Interviewer: What chemical problem does this site pose for a small binding protein?

Designer: It asks for two things at once. Much of the surface is nonpolar, and it wants to be covered. Running through it are strands whose backbone groups can pair with a neighboring strand, and around it sit lysines, an arginine and a few acids. A binder has to cover the grease, pair with the backbone and place its charges sensibly.

Interviewer: The target is the glucitol operon repressor, in a sequence from a bioreactor metagenome that may be only one domain. The binder is a minibinder of 81 residues. Here are both.

Target sequence: MTNSIPLMQRLSSISDIEIIATGGMLRKNTMAFSGPLSEAVLSRVHVDKAFIGTNGLDLEAGLTTPNVVEAATKQKMISVANKVYVMVDPSKIGLISFARFGEITDIDACITSNGITQEQRTAFENKHIQLVIAD
Starting template: SRRRVLFLSADGLDFFKDMTPEERASESRNMAFKLLDLIAEEEGIPPSDDEVKAVAVDFALSFGRDPDEVLAEVEEWRRRR

Modelled complex:
Amino acid sequence: MTNSIPLMQRLSSISDIEIIATGGMLRKNTMAFSGPLSEAVLSRVHVDKAFIGTNGLDLEAGLTTPNVVEAATKQKMISVANKVYVMVDPSKIGLISFARFGEITDIDACITSNGITQEQRTAFENKHIQLVIAD
Amino acid sequence: SRRRVLFLSADGLDFFKDMTPEERASESRNMAFKLLDLIAEEEGIPPSDDEVKAVAVDFALSFGRDPDEVLAEVEEWRRRR
Repeated sequence: MTNSIPLMQRLSSISDIEIIATGGMLRKNTMAFSGPLSEAVLSRVHVDKAFIGTNGLDLEAGLTTPNVVEAATKQKMISVANKVYVMVDPSKIGLISFARFGEITDIDACITSNGITQEQRTAFENKHIQLVIAD
Repeated sequence: SRRRVLFLSADGLDFFKDMTPEERASESRNMAFKLLDLIAEEEGIPPSDDEVKAVAVDFALSFGRDPDEVLAEVEEWRRRR
């Protein structure tokens, strides 16, 4: 299942995987769907694993984004998934944007690159959040 | 094939846009490998062929890379396992 037009297009050409599109309102800056119609489709399904990005990850304030429509859609993605994997650039750790879409306890693993500091790594360990560092 | 339902967003592109081509190649490959290893550890079985392809394409698009290149890298990595 995906909300990304480029992902739908590419996977359809290389795999026998069944593709389910969320549909909804297209955000041209991301080429992905969001909004109440996307949420309505998401509400009808359960997914085994969700792989999502974030604009901000703060160990106290949670997962945040500047756009409230995107936040509502991402909150729905989290709510219908058995496992939630969050991808975040180290520069976004400790950042808090306007709209919250998830709590730290919603995260099964956080995947980031090797630019993370030792202080940040220790803080994740103290919160018992699985941290996966690429490289 | 075993049926699993993944949600993929490919929403990392602007997140990593300041990387050099070499950095994007290394990061996309390494993150895809780490995620696939994590899934295998949690499930107790290797990821399916479709799961590998889906993750590879998702990270390729997230990092602004050619999906064919990332797919080839992930296939080589899987063979070495």

Designer: One caution first: every structure and every outcome we discuss is the output of a structure prediction model, and no assay has measured any of it. In the starting model, binder residues 5 to 8 form a strand along target residues Met1, Lys49 and Phe51, while the binder's helices cover Leu7, Leu11, Tyr85 and Ile111 of the target.

Interviewer: The first mutant carries Ser9Phe on the binder's strand and Glu41Arg on its first helix. How does it do?

Designer: It ranks level with the template, which stays as it is. The Ser9 side chain hydrogen-bonds to the backbone of target Phe51. Phe9 pairs with Phe51 through its own backbone instead, and its ring lies against target Lys74. Glu41 has no steady partner, and Arg41 only brushes Gln130. My inference is that the ring's added contact offsets the lost polar one.

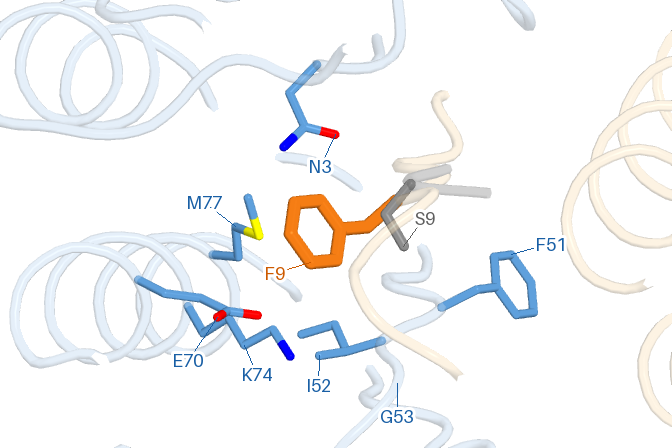
Ser9Phe in close-up, with the old side chain gray, the new one orange and target residues including Phe51, Gly53 and Lys74 blue. These views use one predicted model apiece and draw its polar contacts as dashes; only those that persist from model to model count as bonds in the text.

Interviewer: Next, Leu6Ala on the strand, with Asn30Leu and Glu42Thr on the first helix.

Designer: That one comes out behind in the prediction, so the template is unchanged. Leu6 covers target Lys49 and Phe51, whereas Ala6 touches Val47, and its backbone pairing moves from Met1 to Lys49 and Phe51. Leu30 keeps Asn30's contact with Ala134 and adds Asp135. Thr42 loses the hydrogen bond that Glu42 makes to Tyr85. The small alanine probably covers too little, though the three replacements can't be separated.

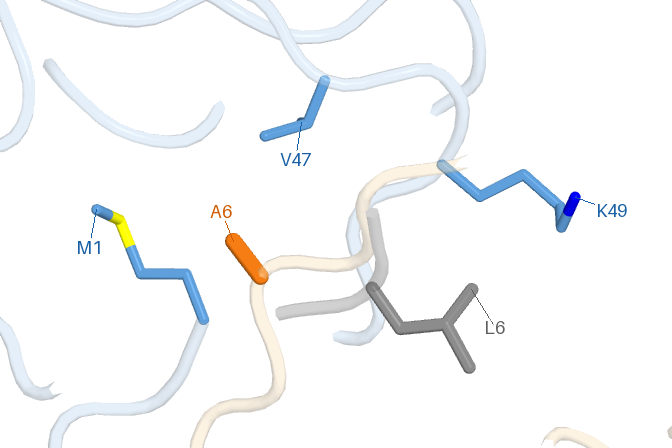
Leu6Ala beside target residues Met1, Val47 and Lys49, with the old binder laid onto the new pose.

Interviewer: Then Ser9Lys, Ile39Arg and Glu42Val together?

Designer: Computed binding goes down by a large margin, and the template stands. In it, Ser9 bonds to the Phe51 backbone, Ile39 covers Lys49 and Phe51, and Glu42 holds Tyr85. The mutant's predicted placement is too uncertain to read new contacts from. One plausible factor is charge: Lys9 and Arg39 bring positive groups to a region that already holds target Lys49 and Lys74.

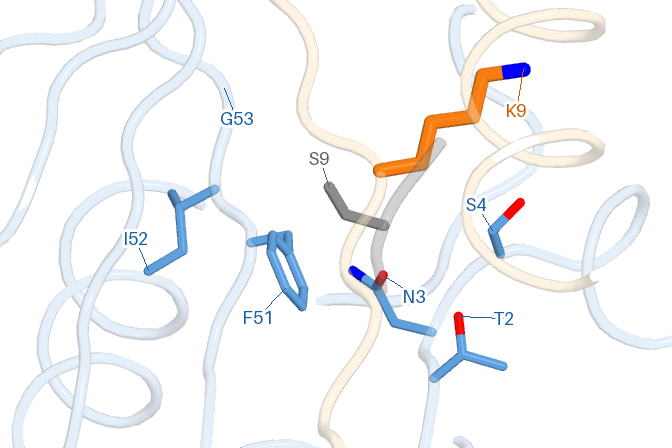
Ser9Lys in close-up, with target residues Asn3, Phe51, Ile52 and Gly53 among those drawn.

Interviewer: What about Leu6Ile with Glu41Gln and Glu42Lys?

Designer: This mutant is favored by the calculation and becomes the new template. Ile6 keeps everything Leu6 has: backbone pairing with target Met1 and packing on Lys49 and Phe51. Gln41, like Glu41, has no steady contact. Lys42 gives up the hydrogen bond to Tyr85 but still packs there, reaches Asp108 and hydrogen-bonds to Gln130. A positive side chain near Asp108 is a reasonable partial explanation, but no single replacement earns the credit.

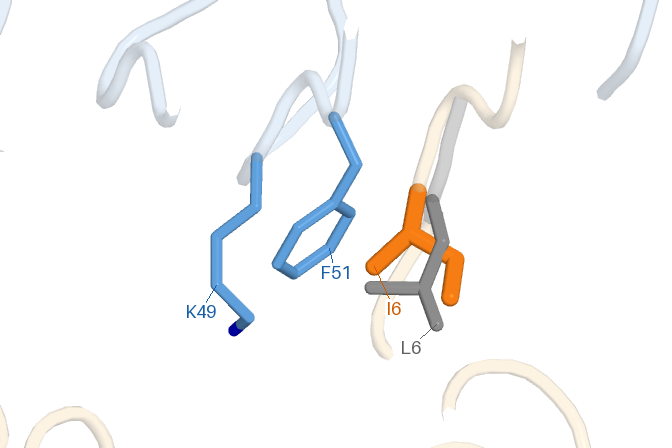
Leu6Ile in close-up against target residues Lys49 and Phe51.

Interviewer: On that new template, Asp14Asn, Met19His and Glu27Gln.

Designer: No real change in rank, so the template holds. Asp14 grazes target Asp89, and Asn14 has no steady contact. His19 hydrogen-bonds to Asp89, where Met19 only grazed Ser113. Glu27 loses a side-chain hydrogen bond to the backbone of Asn114, and Gln27 rests on Ser113 instead. The polar gain at 19 and the loss at 27 may roughly cancel.

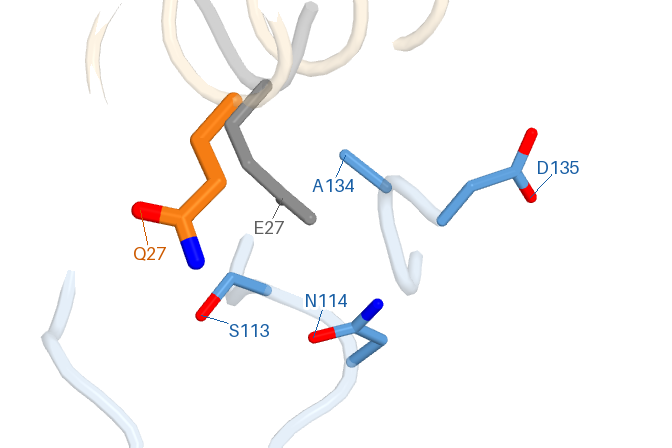
Glu27Gln in close-up, with target residues Ser113, Asn114, Ala134 and Asp135.

Interviewer: Now two neighbors on the second helix, Asp58Ala and Phe59Ile.

Designer: Predicted affinity rises, and this mutant is the template from here on. Oddly, the local contacts shrink: Asp58 packs on target Leu7 and Phe59 on Met87, while Ala58 and Ile59 only skim those residues. Elsewhere, Lys34 reaches Ala134 and Gln41 hydrogen-bonds to Gln130. Taking a charge away from nonpolar Leu7 may help, but the contacts don't settle it.

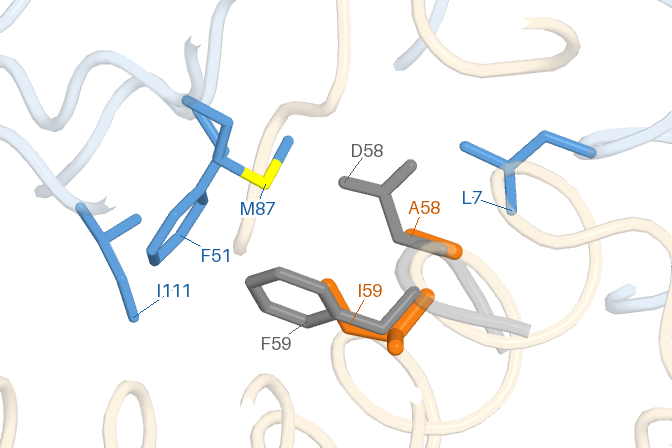
Asp58Ala and Phe59Ile in close-up, with target residues Leu7, Phe51, Met87 and Ile111.

Interviewer: Position 6 again, this time Ile6Arg, along with Lys34Ala.

Designer: The mutant ranks lower, and the template is kept. Ile6 lies lightly against target Met1, Lys49 and Phe51, while Arg6 keeps only a slight touch on Lys49. Lys34 packs on Val132 and Ala134, and Ala34 retains just Ala134. Arginine beside a lysine of the same charge is a likely cost, though the shortened residue 34 could contribute.

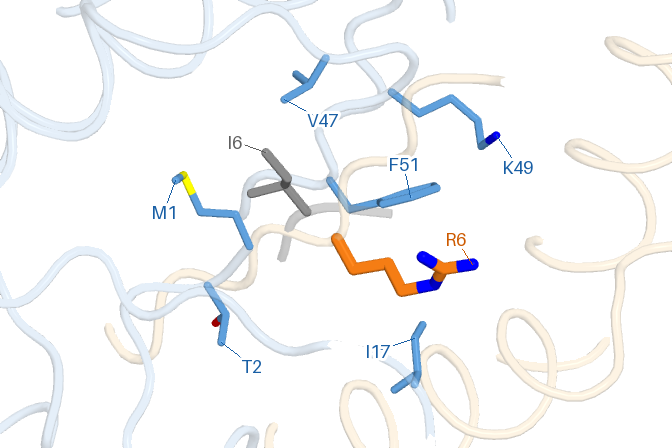
Ile6Arg in close-up, with target residues Met1, Val47, Lys49 and Phe51 among those drawn.

Interviewer: And Arg3Ala with Val55Arg?

Designer: Strongly disfavored by the calculation, so nothing carries forward. In the template, Arg3 forms a salt bridge with target Asp48, and Val55 lightly touches Phe51. The model doesn't settle on a placement for this mutant, so there are no new contacts to compare. Alanine certainly can't replace the salt bridge, but whether that or the new charge at 55 matters more is open.

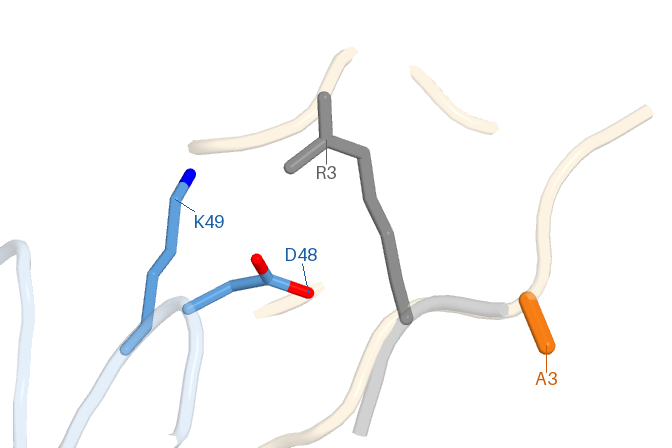
Arg3Ala in close-up, with target residues Asp48 and Lys49.

Interviewer: The next mutant has Leu8Asp on the strand, Leu35Glu on the first helix and Leu61Ile on the second.

Designer: It falls behind in the prediction, and the template remains. Yet Asp8 looks busy: it forms a salt bridge with target Lys74, a side-chain hydrogen bond to the Gly53 backbone and backbone pairing with Phe51, where Leu8 made only light contacts. Glu35 touches the same Phe51 and Ile111 as Leu35, and Ile61 keeps Pro6 and Leu7. I suspect the charge at 35, set against nonpolar residues, but this mutant doesn't isolate it.

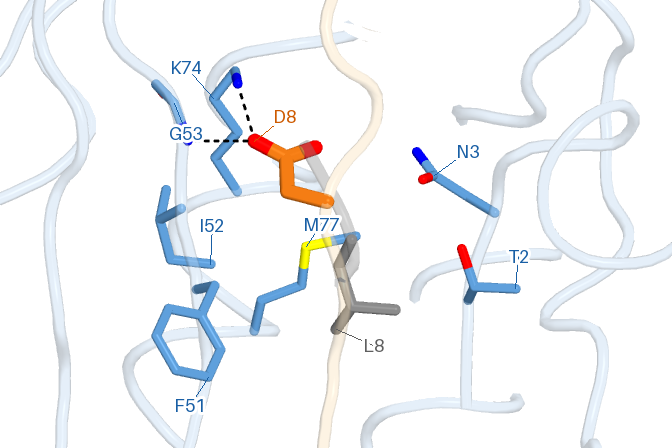
Leu8Asp in close-up, with target residues Phe51, Gly53, Lys74 and Met77 among those drawn.

Interviewer: Position 35 once more, as Leu35Arg, with Asp50Glu and Pro67Ile.

Designer: Predicted affinity falls sharply, and the template stays put. Arg35 sits on target Phe51 and Met87, losing Ile111. Glu50 still packs on Ile17, and Ile67 on Arg10, just as their predecessors do. A charged side chain in a nonpolar patch is again the likeliest problem, with the other two replacements not excluded.

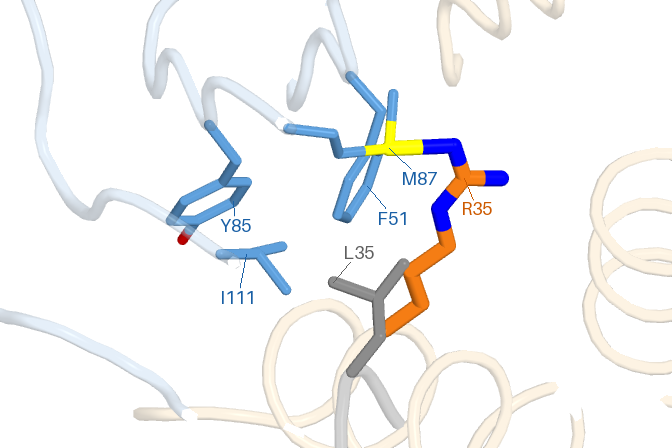
Leu35Arg in close-up, with target residues Phe51, Tyr85, Met87 and Ile111.

Interviewer: Then Ile6Met, Leu8Ile and Asp68Gln.

Designer: It draws even with the template, which is retained. Met6 pairs with the Met1 backbone and packs on target Lys49 and Phe51. Ile8 pairs with Met1 too, and covers Leu7. Gln68 gives up Asp68's salt bridge with Arg10 and rests on Ile14. Swapping one nonpolar side chain for another on the strand seems mild, and may make up for the lost salt bridge.

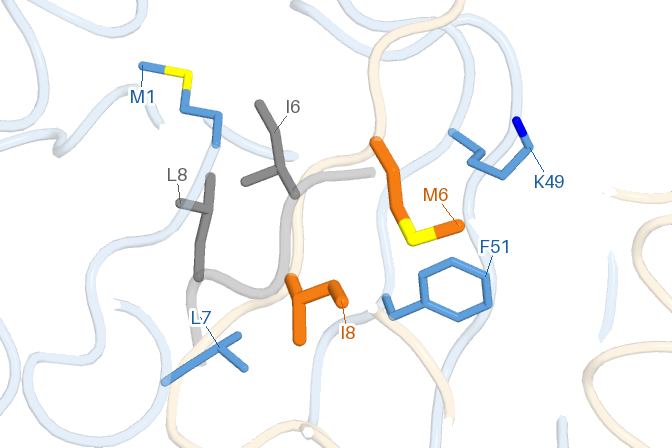
Ile6Met and Leu8Ile beside target residues Met1, Leu7, Lys49 and Phe51, with the old binder laid onto the new pose.

Interviewer: Ala10Ser, Asp50Tyr and Val57Leu?

Designer: Computed binding drops a long way, leaving the template in place. The contacts don't explain so large a fall. Ser10 has no steady partner, and neither does Ala10. Tyr50 still packs on target Ile17. Leu57 keeps Arg10 and Leu11 but loses Ile14. Tyr50 and Leu57 are both bulkier than what they replace, which may matter, but that is a guess.

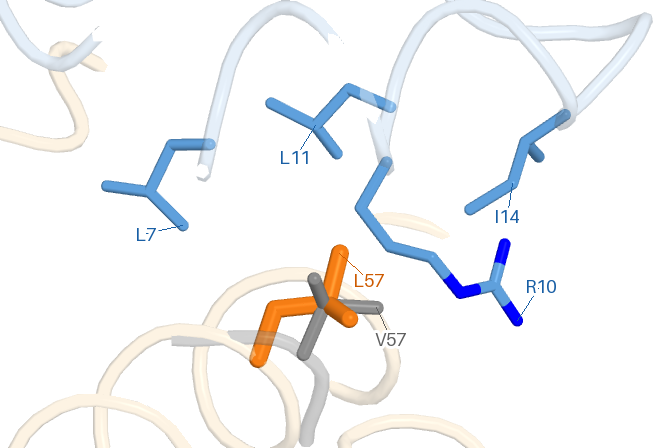
Val57Leu in close-up, with target residues Leu7, Arg10, Leu11 and Ile14.

Interviewer: Position 8 returns as Leu8Ser, with Lys53Pro and Val55Phe on the second helix.

Designer: The ranking barely moves, and the template is kept. Ser8 pairs with the Phe51 backbone, and its side chain hydrogen-bonds to the backbone of target Gly53. Pro53 packs on Ile17, where Lys53 made only passing contacts. Phe55 lies firmly on Phe51, which Val55 merely touches. A small polar residue at 8 appears tolerable when it finds a hydrogen bond, at least in this company.

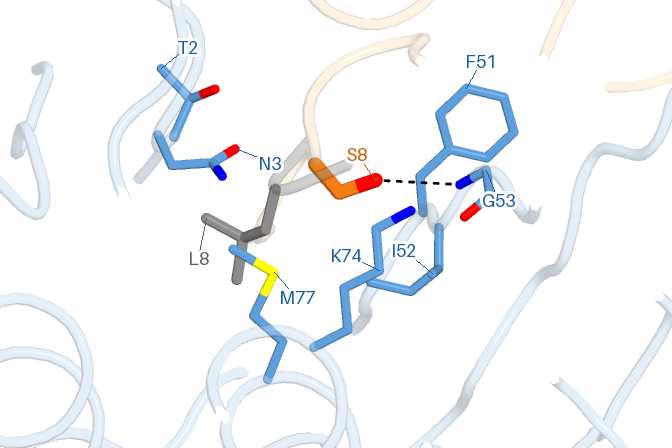
Leu8Ser in close-up, with target residues Phe51, Ile52, Gly53 and Met77 among those drawn.

Interviewer: Now Phe7Leu on the strand, Gly12Leu in the loop after it, and Lys42Asp.

Designer: This one comes out ahead in the prediction and becomes the template. Phe7 touches target Met1, Thr2, Asn3 and Phe51 only lightly. Leu7 packs on Met1, Val47, Ala50 and Met77, and its backbone pairs with Lys49 and Phe51. Gly12 has no steady contact, whereas Leu12 covers Phe51, Ile52 and Met87. Asp42 leaves Tyr85, Asp108 and Gln130 for oppositely charged Lys49. The extra nonpolar cover is a sensible explanation, but the three arrive together.

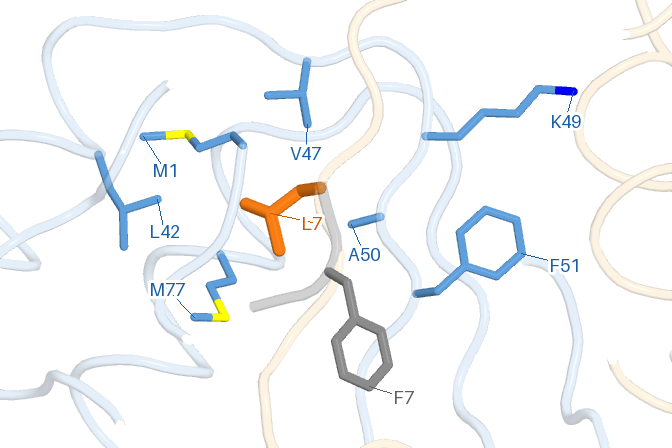
Phe7Leu in close-up, with target residues Met1, Val47, Ala50 and Met77 among those drawn.

Interviewer: Position 7 again, as Leu7Trp, with Glu27Ser.

Designer: It ranks lower than the template, which stays. Trp7 keeps the backbone pairing and touches more of the target, adding Thr2, Asn3, Thr22 and Leu42 while losing Val47. Ser27 gains a side-chain hydrogen bond to the backbone of Asp135. So a contact tally doesn't explain the result. The whole pose shifts, and tryptophan's size may be part of the reason.

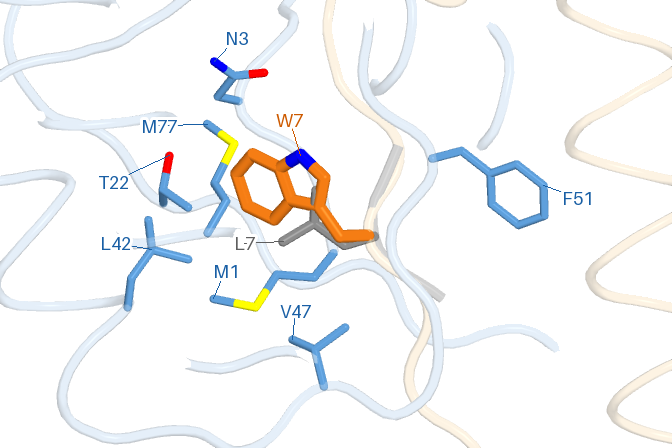
Leu7Trp in close-up, with target residues Thr22, Leu42, Val47 and Met77 among those drawn.

Interviewer: And Arg3Lys with Leu61Phe?

Designer: The calculation sees no meaningful difference, so the template is unchanged. Lys3 keeps Arg3's light touch on target Glu18 and Asp48. Phe61 keeps Pro6 and Leu7 and adds Arg10. Both replacements preserve the character of the side chain, positive at 3 and nonpolar at 61, which fits the flat result.

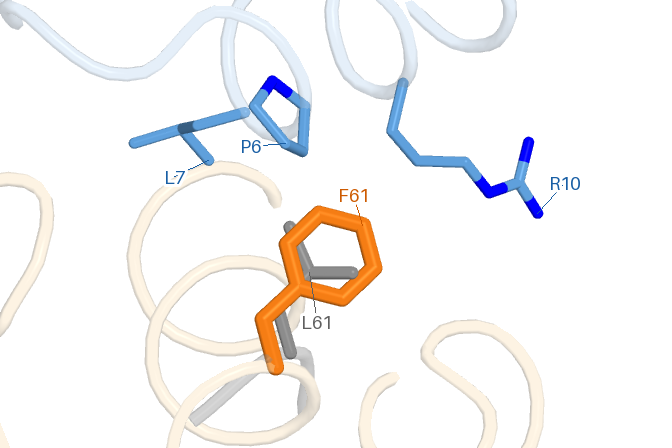
Leu61Phe in close-up, with target residues Pro6, Leu7 and Arg10.

Interviewer: Which design stands as the best overall?

Designer: The mutant that brought in Leu7, Leu12 and Asp42, built on the earlier gains Ile6, Gln41, Ala58 and Ile59. It ranks far higher than the starting design, and its predicted interface is confident.

Best design: SRRRVILLSADLLDFFKDMTPEERASESRNMAFKLLDLIAQDEGIPPSDDEVKAVAVAIALSFGRDPDEVLAEVEEWRRRR

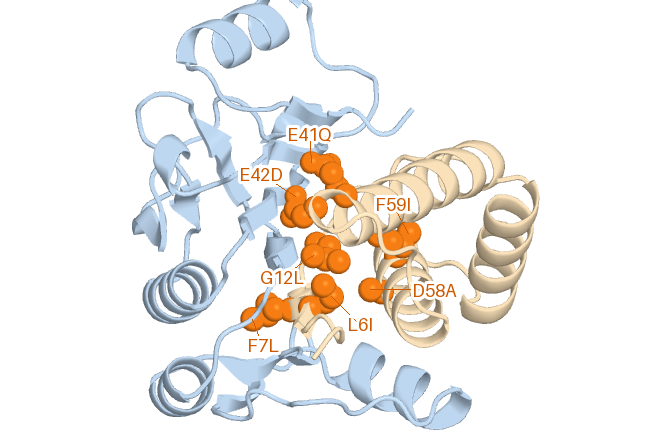
The whole complex, with the target pale blue, the binder pale orange and the side chains that differ from the start shown as orange spheres.

Interviewer: So what does this target want from a binder?

Designer: The predictions favor a strand at binder residues 5 to 9 that pairs with the backbone of target Met1, Lys49 and Phe51. Position 6 suits a mid-sized nonpolar side chain: Leu, Ile and Met all serve, while the mutants with Ala or Arg rank lower. At 7, Leu sits in the best design and the Trp mutant falls behind. Position 8 is more forgiving, since Ile and Ser both appear in mutants that hold level.

Interviewer: And beyond the strand?

Designer: Nonpolar cover at 12 and 35 looks valuable, with Leu at both, against target Phe51 and its neighbors. Both mutants with a charge at 35 lose ground. Ile39, Val57 and Leu61 complete the nonpolar face, and 61 accepts Phe without a change in rank. Charges belong at the rim: Asp11 near Lys74, Asp14 near Lys92, and a positive residue at 3 near Asp48. Asp68 pairs with Arg10, though a mutant without that salt bridge holds level.

Interviewer: What should a designer avoid?

Designer: Positive charge near target Lys49 and Lys74, charge within the nonpolar patch, and the assumption that more contacts mean a better prediction. Be wary of changing Asp50 too: the Glu and Tyr mutants both drop far, although each carries other replacements. Nearly every mutant here combines several, so these are leanings of the predictions, best tested one replacement at a time.